# Binding a lysine-rich helix on a DksA/TraR-type zinc finger protein with a nanobody

The target is the zinc finger DksA/TraR C4-type domain-containing protein from Candidatus Vogelbacteria, and the binder is a nanobody. The site poses a mixed chemical problem. The target's helices show basic residues (K72, K80, K82) beside acidic E68 and small, greasy patches such as A79 and A83, while a nearby loop adds acidic E90 and basic R108. A binder has to cover the greasy parts without leaving charges badly matched.

Nothing here is measured: the structures are computed, and each verdict reflects how a structure prediction model rates that variant's interface. Residues are numbered sequentially along each chain, not by an antibody scheme.

Target sequence: MDTVKYQAKLEEEKVRLTEELEAIAEHRPEVPGDWQAKPESSDLSTRDDVAEKFEELEERRATEHTLENRLKEVTNALAKIKAGTFGLCEVGNEPIEEDRLAANPAARTCKAHLEDLNGNR

Starting nanobody: QVQLVESGGGLVQPRGSLRLSCAASGFTDSIFVVSWYRQAPGKEREMVSTIFLDSGFTNYSDSVKGRFTISRDNAKNTVYLHMNSLKPEDTAVYYCNAEALFGSPWGQGTQVTVSS

Predicted structure:
Amino acid sequence: MDTVKYQAKLEEEKVRLTEELEAIAEHRPEVPGDWQAKPESSDLSTRDDVAEKFEELEERRATEHTLENRLKEVTNALAKIKAGTFGLCEVGNEPIEEDRLAANPAARTCKAHLEDLNGNR
Amino acid sequence: QVQLVESGGGLVQPRGSLRLSCAASGFTDSIFVVSWYRQAPGKEREMVSTIFLDSGFTNYSDSVKGRFTISRDNAKNTVYLHMNSLKPEDTAVYYCNAEALFGSPWGQGTQVTVSS
């Protein structure tokens, strides 16, 4: 199997995922620091602002988790290329279908074993 | 934030055995692949063996298949390379490398010398 084009796709995706995760880390909100020297005691407005900030943090966490999982899968596929096992199902060690690899070069299993690496095994 | 320390190298006779250790510290939960590499004088660093920590899937270069075994002890955050039937050609500095969420740290290396 010619892995050159798959490796190029995976490396490009790894760079993009890394940049997205770094951008999330760099855009940490500094808004409370803008008025640190002037604390305000509007309790009702402050409580609503706190709840909204928690929701934003939870959404950011979910996005980070999704990106981190994909980065792990992409890095796993690149490690398989280095090890000479790219295109092999990690469950049954049989070849992964070519159309599946073309659609997702980071596929870890053939279609018959899709659920066997979803954790809890 | 992940540090790796190799140990277990030394001088050994041909057909002898050694066990190398790669001990991880810091944010070890972020590590998902550990590999051993080696570099002989005047040669490029080459992959020896890889272990995928979540699946337990392992791989070996052709030059060490059947002689070396990679394993892990998750309670100790340590990956081992068990080297058997050593040859003078196995003489090299052995390095461990981790793939983590942010970065791919290397250890400092441990010298293995197989004398004739």

In the starting model, the binder's F32 and V33 (CDR1) lie against the target's helix at K72, T75 and A79. In CDR2, F52 covers N76, A79 and K80, D54 forms salt bridges with K72 and R108, F57 meets E90, and N59 reaches A83 and T85. In CDR3, E99 pairs with K82, L101 touches E68 and F102 touches L21. This design is the first reference.

## 1. F32W, N59E, L101F and F102D

This step swaps F to W at position 32, N to E at 59, L to F at 101 and F to D at 102. The variant is predicted to bind far more weakly, so the reference stays. The model gives no trustworthy placement for the new side chains. What is at stake is F32 against K72 and T75, N59's hydrogen bond to the backbone of A83, and the contacts of L101 with E68 and F102 with L21. A charged D102 is probably a poor match for greasy L21, but four swaps together can't be separated.

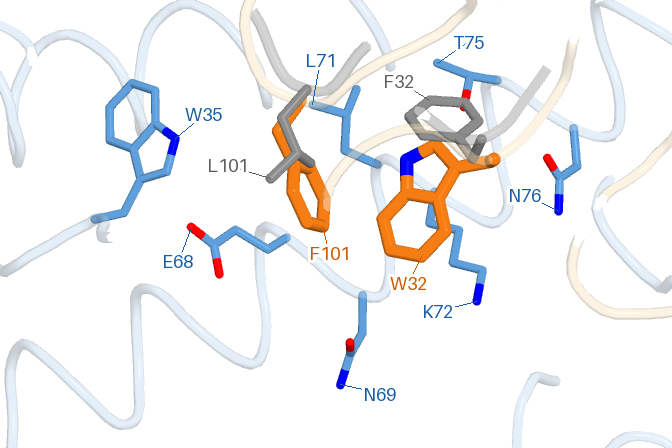
Close-up of L101F and F32W, with the old side chains gray, the new ones orange and the target's residues, including E68, L71, K72 and T75, blue. Here and below, any dashes link polar atoms that lie close in one sampled model; the description keeps to bonds found in a majority of the models.

## 2. S30R

One swap in CDR1: S to R at position 30. Predicted affinity rises, and this variant becomes the reference. S30 had no steady contact with the target, whereas R30 forms a salt bridge with the target's E68. The likely reason is that new pairing of opposite charges, even though R30 also sits near the like-charged R61. Elsewhere, S55 now rests on E90, while D54 comes close to that same acid.

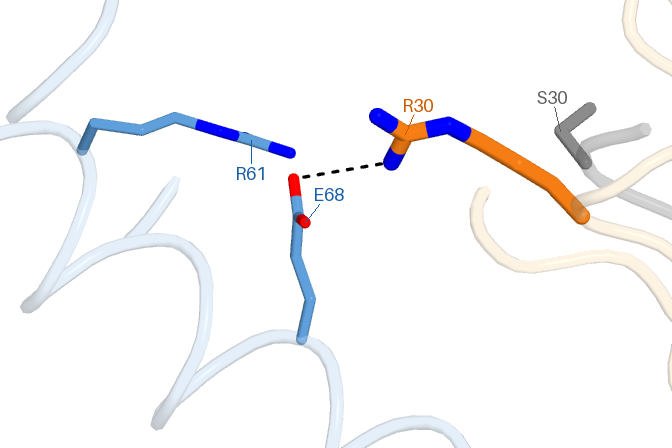
Close-up of S30R beside the target's R61 and E68.

## 3. F32Y and V33L

Two neighbors in CDR1 change, F to Y at position 32 and V to L at 33. The model ranks the pair far lower, and the reference is kept. F32 had been lying against K72 and T75, and V33 against A79; neither replacement gets a reliable position. Both swaps look mild on paper, since one adds a hydroxyl and the other a little bulk. The contacts don't show which of them does the damage.

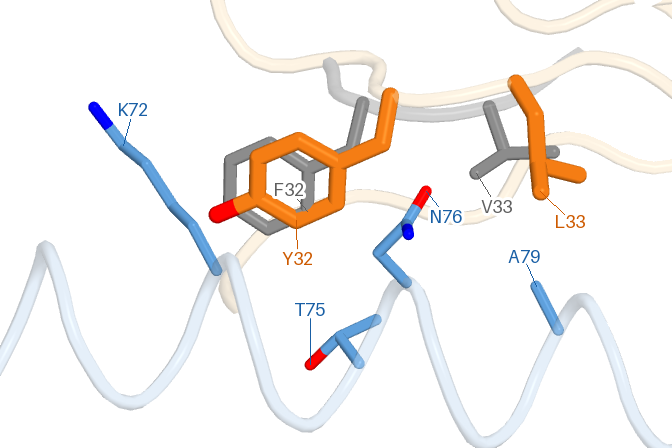
Close-up of F32Y and V33L near the target's K72, T75, N76 and A79.

## 4. F32K, S55A, L101A and F102Y

Here F becomes K at position 32, S becomes A at 55, L becomes A at 101 and F becomes Y at 102. By the model, this variant is much less likely to bind, and it is dropped. In the reference, F32 covers K72 and T75, S55 hydrogen-bonds to E90, and L101 touches E68 and L71. K32 would bring a positive charge to the target's K72, which plausibly hurts, though the other three swaps may share the blame.

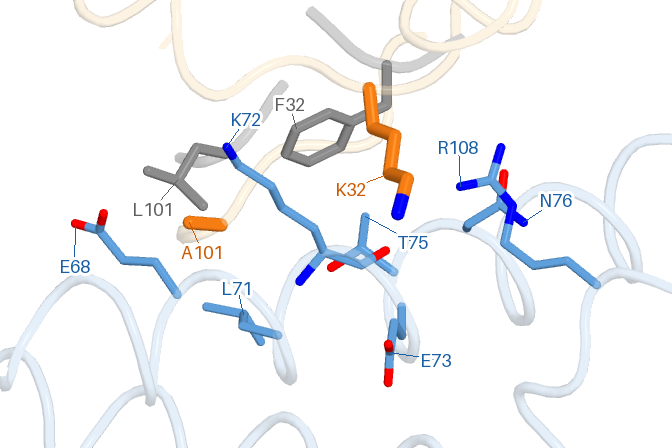
Close-up of F32K and L101A near the target's E68, L71, K72 and T75.

## 5. D54L, S55D, G56S and E99D

Three neighbors in CDR2 change, D to L at position 54, S to D at 55 and G to S at 56, along with E to D at 99 in CDR3. The modelled interaction gets much weaker, and the reference stands. D54 had been bridging K72 and R108, and E99 had been paired with K82, while G56 had no steady contact. L54 can't form a salt bridge, and D55 places a negative charge where S55 met acidic E90. Either could explain the drop; the step doesn't say which.

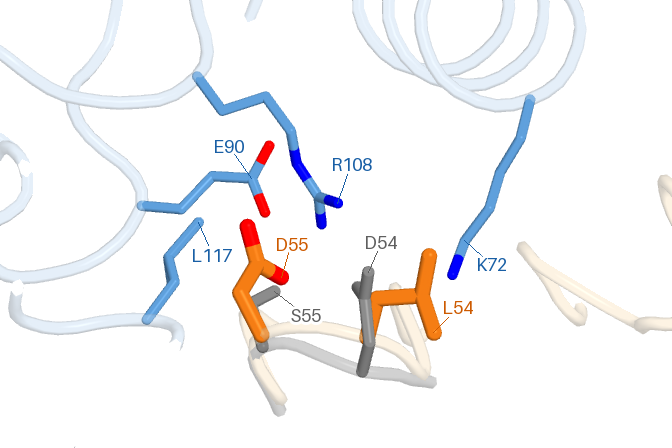
Close-up of S55D and D54L, laid onto the earlier design's pose, near the target's K72, E90, R108 and L117.

## 6. F52K

A single CDR2 swap, F to K at position 52. It is predicted to bind far more weakly, and the reference doesn't move. F52 spans N76, A79 and K80 on the target. With nothing else changed, the loss belongs to this swap. The probable cause is charge: K52 replaces a greasy ring with a positive group next to the target's own K80.

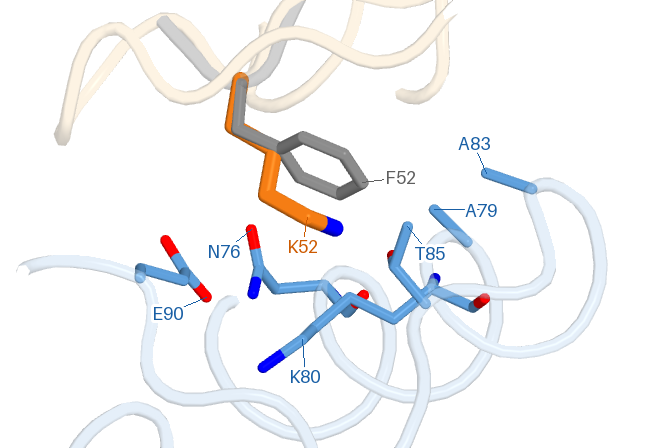
Close-up of F52K, laid onto the earlier design's pose, near the target's N76, A79 and K80.

## 7. F32W, T50W, D54E and S55Q

This step takes F to W at position 32, T to W at 50, D to E at 54 and S to Q at 55. Predicted affinity falls sharply, so nothing is carried forward. The reference has F32 on K72 and T75, D54 bridging K72 and R108, and S55 bonded to E90, with T50 only grazing A83. D54E keeps the negative charge, so lost charge is an unlikely culprit. Crowding from two large tryptophans is a possible one, but the model offers no dependable pose to check.

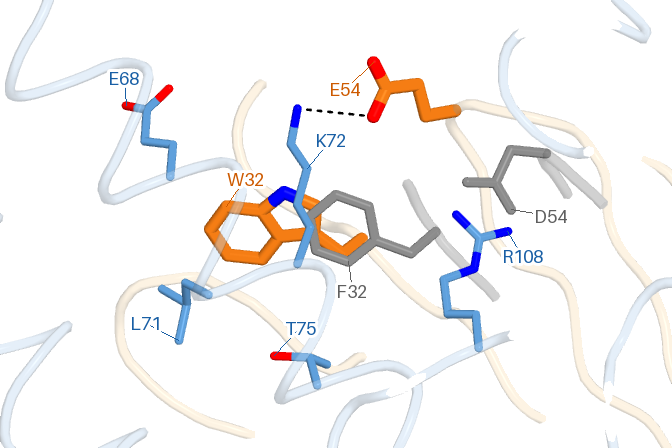
Close-up of F32W and D54E near the target's E68, K72, T75 and R108.

## 8. E99K

A lone CDR3 swap, E to K at position 99. The variant ranks far lower, and the reference is retained. E99 holds a salt bridge with the target's K82. Reversing its charge would replace that attraction with repulsion between two lysines, which is the likely reason, and no other swap is present to confuse the reading.

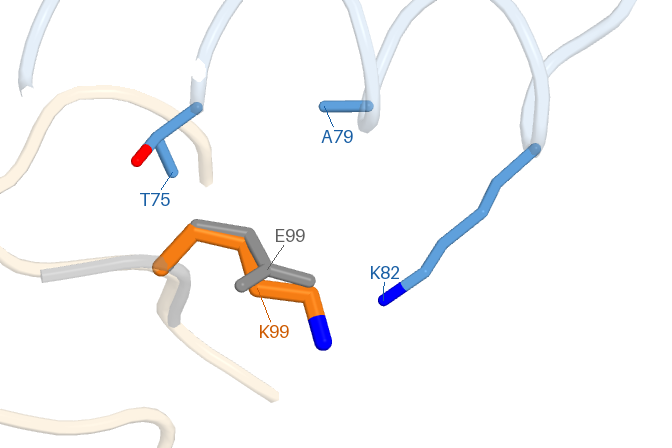
Close-up of E99K, laid onto the earlier design's pose, near the target's T75, A79 and K82.

## 9. F57Y and F102A

F becomes Y at position 57 in CDR2, and F becomes A at 102 in CDR3. The pair is predicted to bind more weakly, and the reference remains. This time the model does place the variant. Y57 stays on E90 and gains a hydrogen bond to N93 but gives up T85, while A102 loses the contact with L21. S55 also trades its packing against E90 for a hydrogen bond to R108. The smaller A102 probably covers too little, yet F57Y could contribute as well.

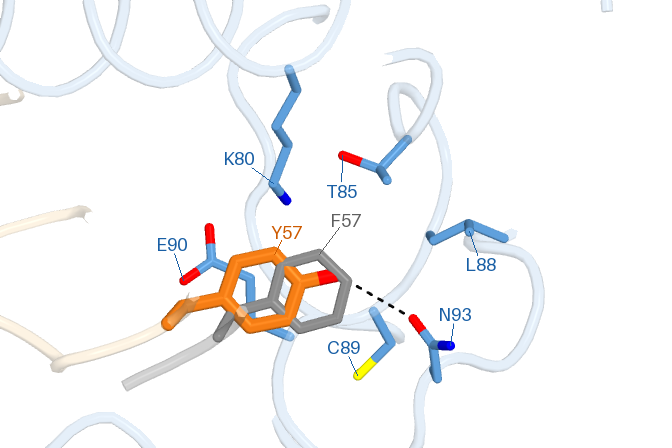
Close-up of F57Y near the target's T85, E90 and N93.

## 10. S55V and N59Q

Two CDR2 swaps: S to V at position 55 and N to Q at 59. The modelled interaction weakens, and the reference is unchanged. V55 leaves E90 for L117, and Q59 keeps T85 but loses A83, including the hydrogen bond to its backbone. F57 also slips off T85. Lost polar contacts are the likely explanation, though the two swaps can't be told apart.

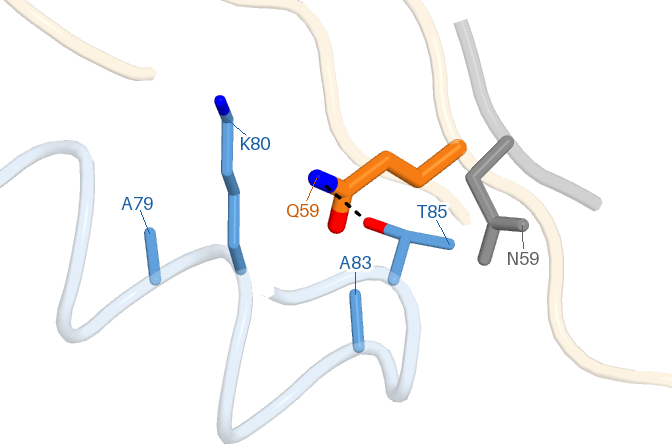
Close-up of N59Q near the target's A79, A83 and T85.

## 11. F32L and V33I

In CDR1, F goes to L at position 32 and V to I at 33. By the model, the result is less likely to bind, and the reference holds. Locally little seems wrong: L32 still covers K72 and T75, and I33 adds T75 to A79. The visible losses lie elsewhere, in R30's salt bridge with E68 and S55's packing on E90. Losing that charge pair may account for the drop.

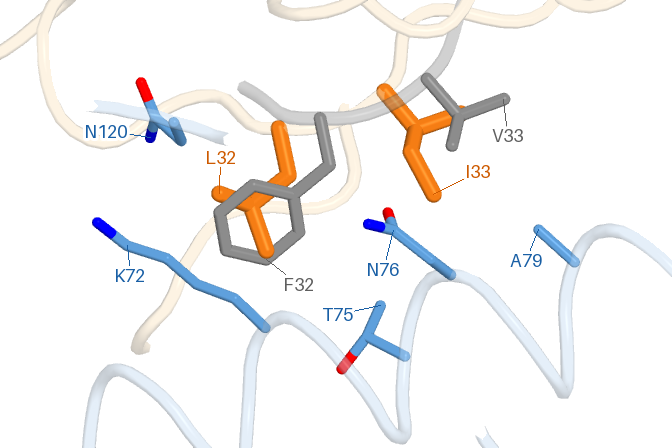
Close-up of F32L and V33I near the target's K72, T75, N76 and A79.

## 12. F32P and L101G

F is swapped for P at position 32, and L for G at 101. Predicted affinity falls steeply, and the reference survives again. F32 had covered K72 and T75, and L101 had touched E68 and L71. Both replacements are smaller and offer less surface, which probably matters, but neither swap is tested alone.

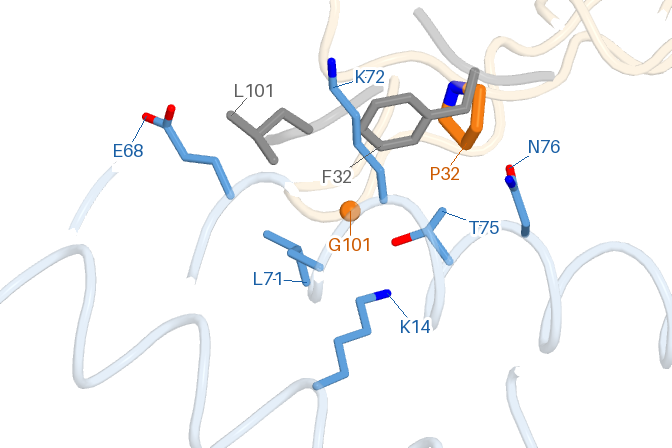
Close-up of F32P and L101G near the target's E68, L71, K72 and T75.

## 13. R30Y, F32Y, A100E and L101Y

This step changes R to Y at position 30, F to Y at 32, A to E at 100 and L to Y at 101. It is predicted to bind much more weakly and is not kept. Y30 can't replace the salt bridge R30 makes with E68, a plausible part of the loss. F32 and L101 are disturbed too, while A100 had no steady contact to lose, and the model leaves the new arrangement unresolved.

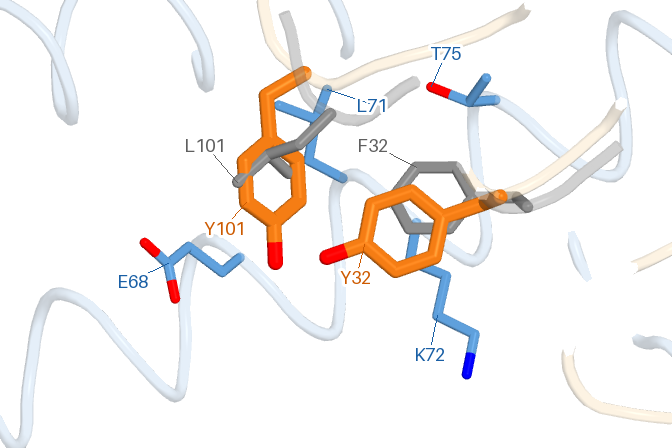
Close-up of L101Y and F32Y near the target's E68, L71, K72 and T75.

## 14. F32V, V33N, F52L and D54E

Four swaps: F to V at position 32, V to N at 33, F to L at 52 and D to E at 54. The variant is predicted to bind more tightly and becomes the new reference. V32 keeps K72 and T75 and adds N76. L52 keeps K80, gives up N76 and A79, and reaches E90. E54 holds R108 but not K72, and N33 only brushes A79. In CDR3, L101 gains K72 and F102 gains L71. With gains and losses this mixed, the contacts don't single out a cause.

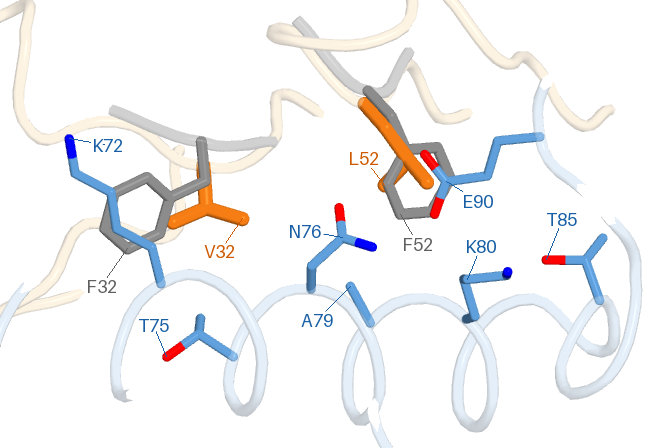
Close-up of F52L and F32V near the target's K72, T75, N76, K80 and E90.

## 15. V32N, L52W, E54W and F57M

From the new reference, V becomes N at position 32, L becomes W at 52, E becomes W at 54 and F becomes M at 57. The model ranks this far lower, so the reference from step 14 stays. E54 had been salt-bridged to R108, and W54 has no charge to offer in return, a likely contributor. V32, L52 and F57 also had contacts at stake, and none of the four effects is isolated.

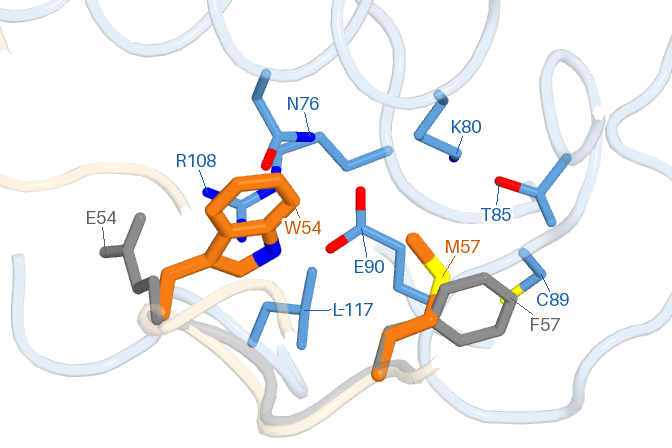
Close-up of E54W and F57M, laid onto the earlier design's pose, near the target's T85, E90 and R108.

## 16. V32F and L101P

Position 32 goes from V back to F, and position 101 goes from L to P. Predicted affinity rises, and this variant takes over as the reference. F32 now covers E68 and L71 as well as K72 and T75, while P101 keeps only E68. N33 gains a hydrogen bond to N76, E54 bridges K72 as well as R108, and F57 reaches K80. Against that, N59 loses its hydrogen bond to A83, F57 loses N93 and F102 loses L71. The broader greasy contact of F32 probably helps, but P101 arrives with it.

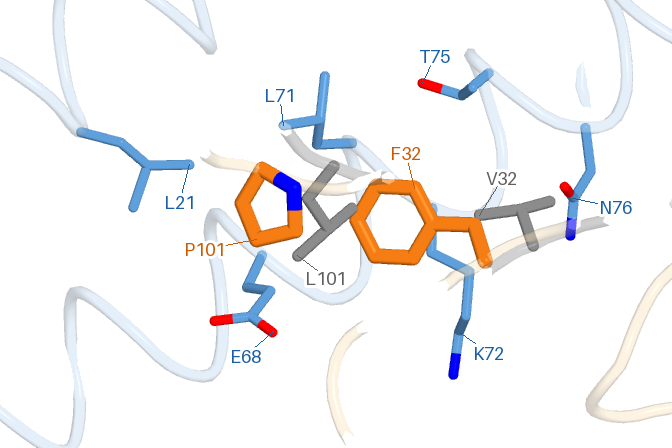
Close-up of V32F and L101P near the target's E68, L71, K72 and T75.

## 17. F32W and E99L

F is swapped for W at position 32, and E for L at 99. The pair is predicted to bind far more weakly, leaving the reference from step 16 in place. There, E99 forms salt bridges with both K14 and K82 and rests on T75. L99 can't pair with either lysine, which likely costs a good deal, though W32 may add to the loss.

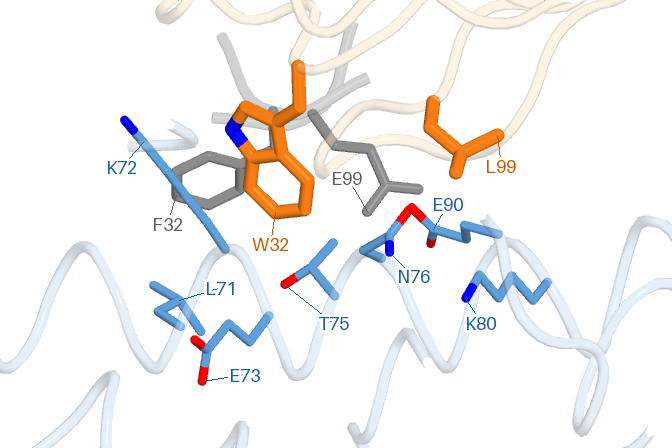
Close-up of F32W and E99L near the target's L71, K72, T75 and N76.

## What this target wants from a binder

The variant from step 16 is the best overall, and it is predicted to bind far more tightly than the starting nanobody.

Final nanobody: QVQLVESGGGLVQPRGSLRLSCAASGFTDRIFNVSWYRQAPGKEREMVSTILLESGFTNYSDSVKGRFTISRDNAKNTVYLHMNSLKPEDTAVYYCNAEAPFGSPWGQGTQVTVSS

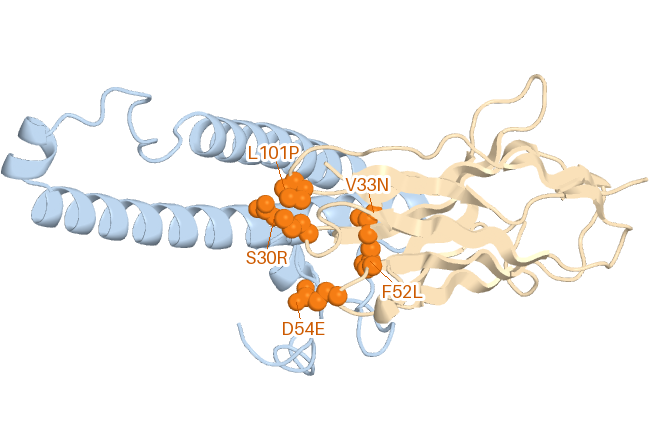
The whole final complex, with the target pale blue, the binder pale orange and the side chains that differ from the start shown as orange spheres.

The clearest lesson is charge matching. The predictions favor an acid at binder position 99, facing the target's K14 and K82, and a basic residue at 30, facing E68; E99K and S30R were each tested alone. They also favor an acid at 54 for K72 and R108. E54 is in the final design, but it was also part of a losing combination, so its advantage over D54 is unproven.

The helix around K72 and T75 favors a greasy side chain at 32. F serves best in the final setting, V was acceptable in one combination, and W, Y, K, N, P and L appear only in losing ones. Position 52 should also stay greasy: K alone is strongly disfavored, and L sits in the final design, though it came in with other swaps. The same doubt covers N33, which hydrogen-bonds to N76, and P101, which touches E68.

Around the target's A83, T85 and E90, the predictions favor keeping S55, F57 and N59. Every replacement tried there lost, but always in company. Above all, avoid placing a lysine against the target's lysines, and be wary of giving up an established salt bridge for a greasy side chain.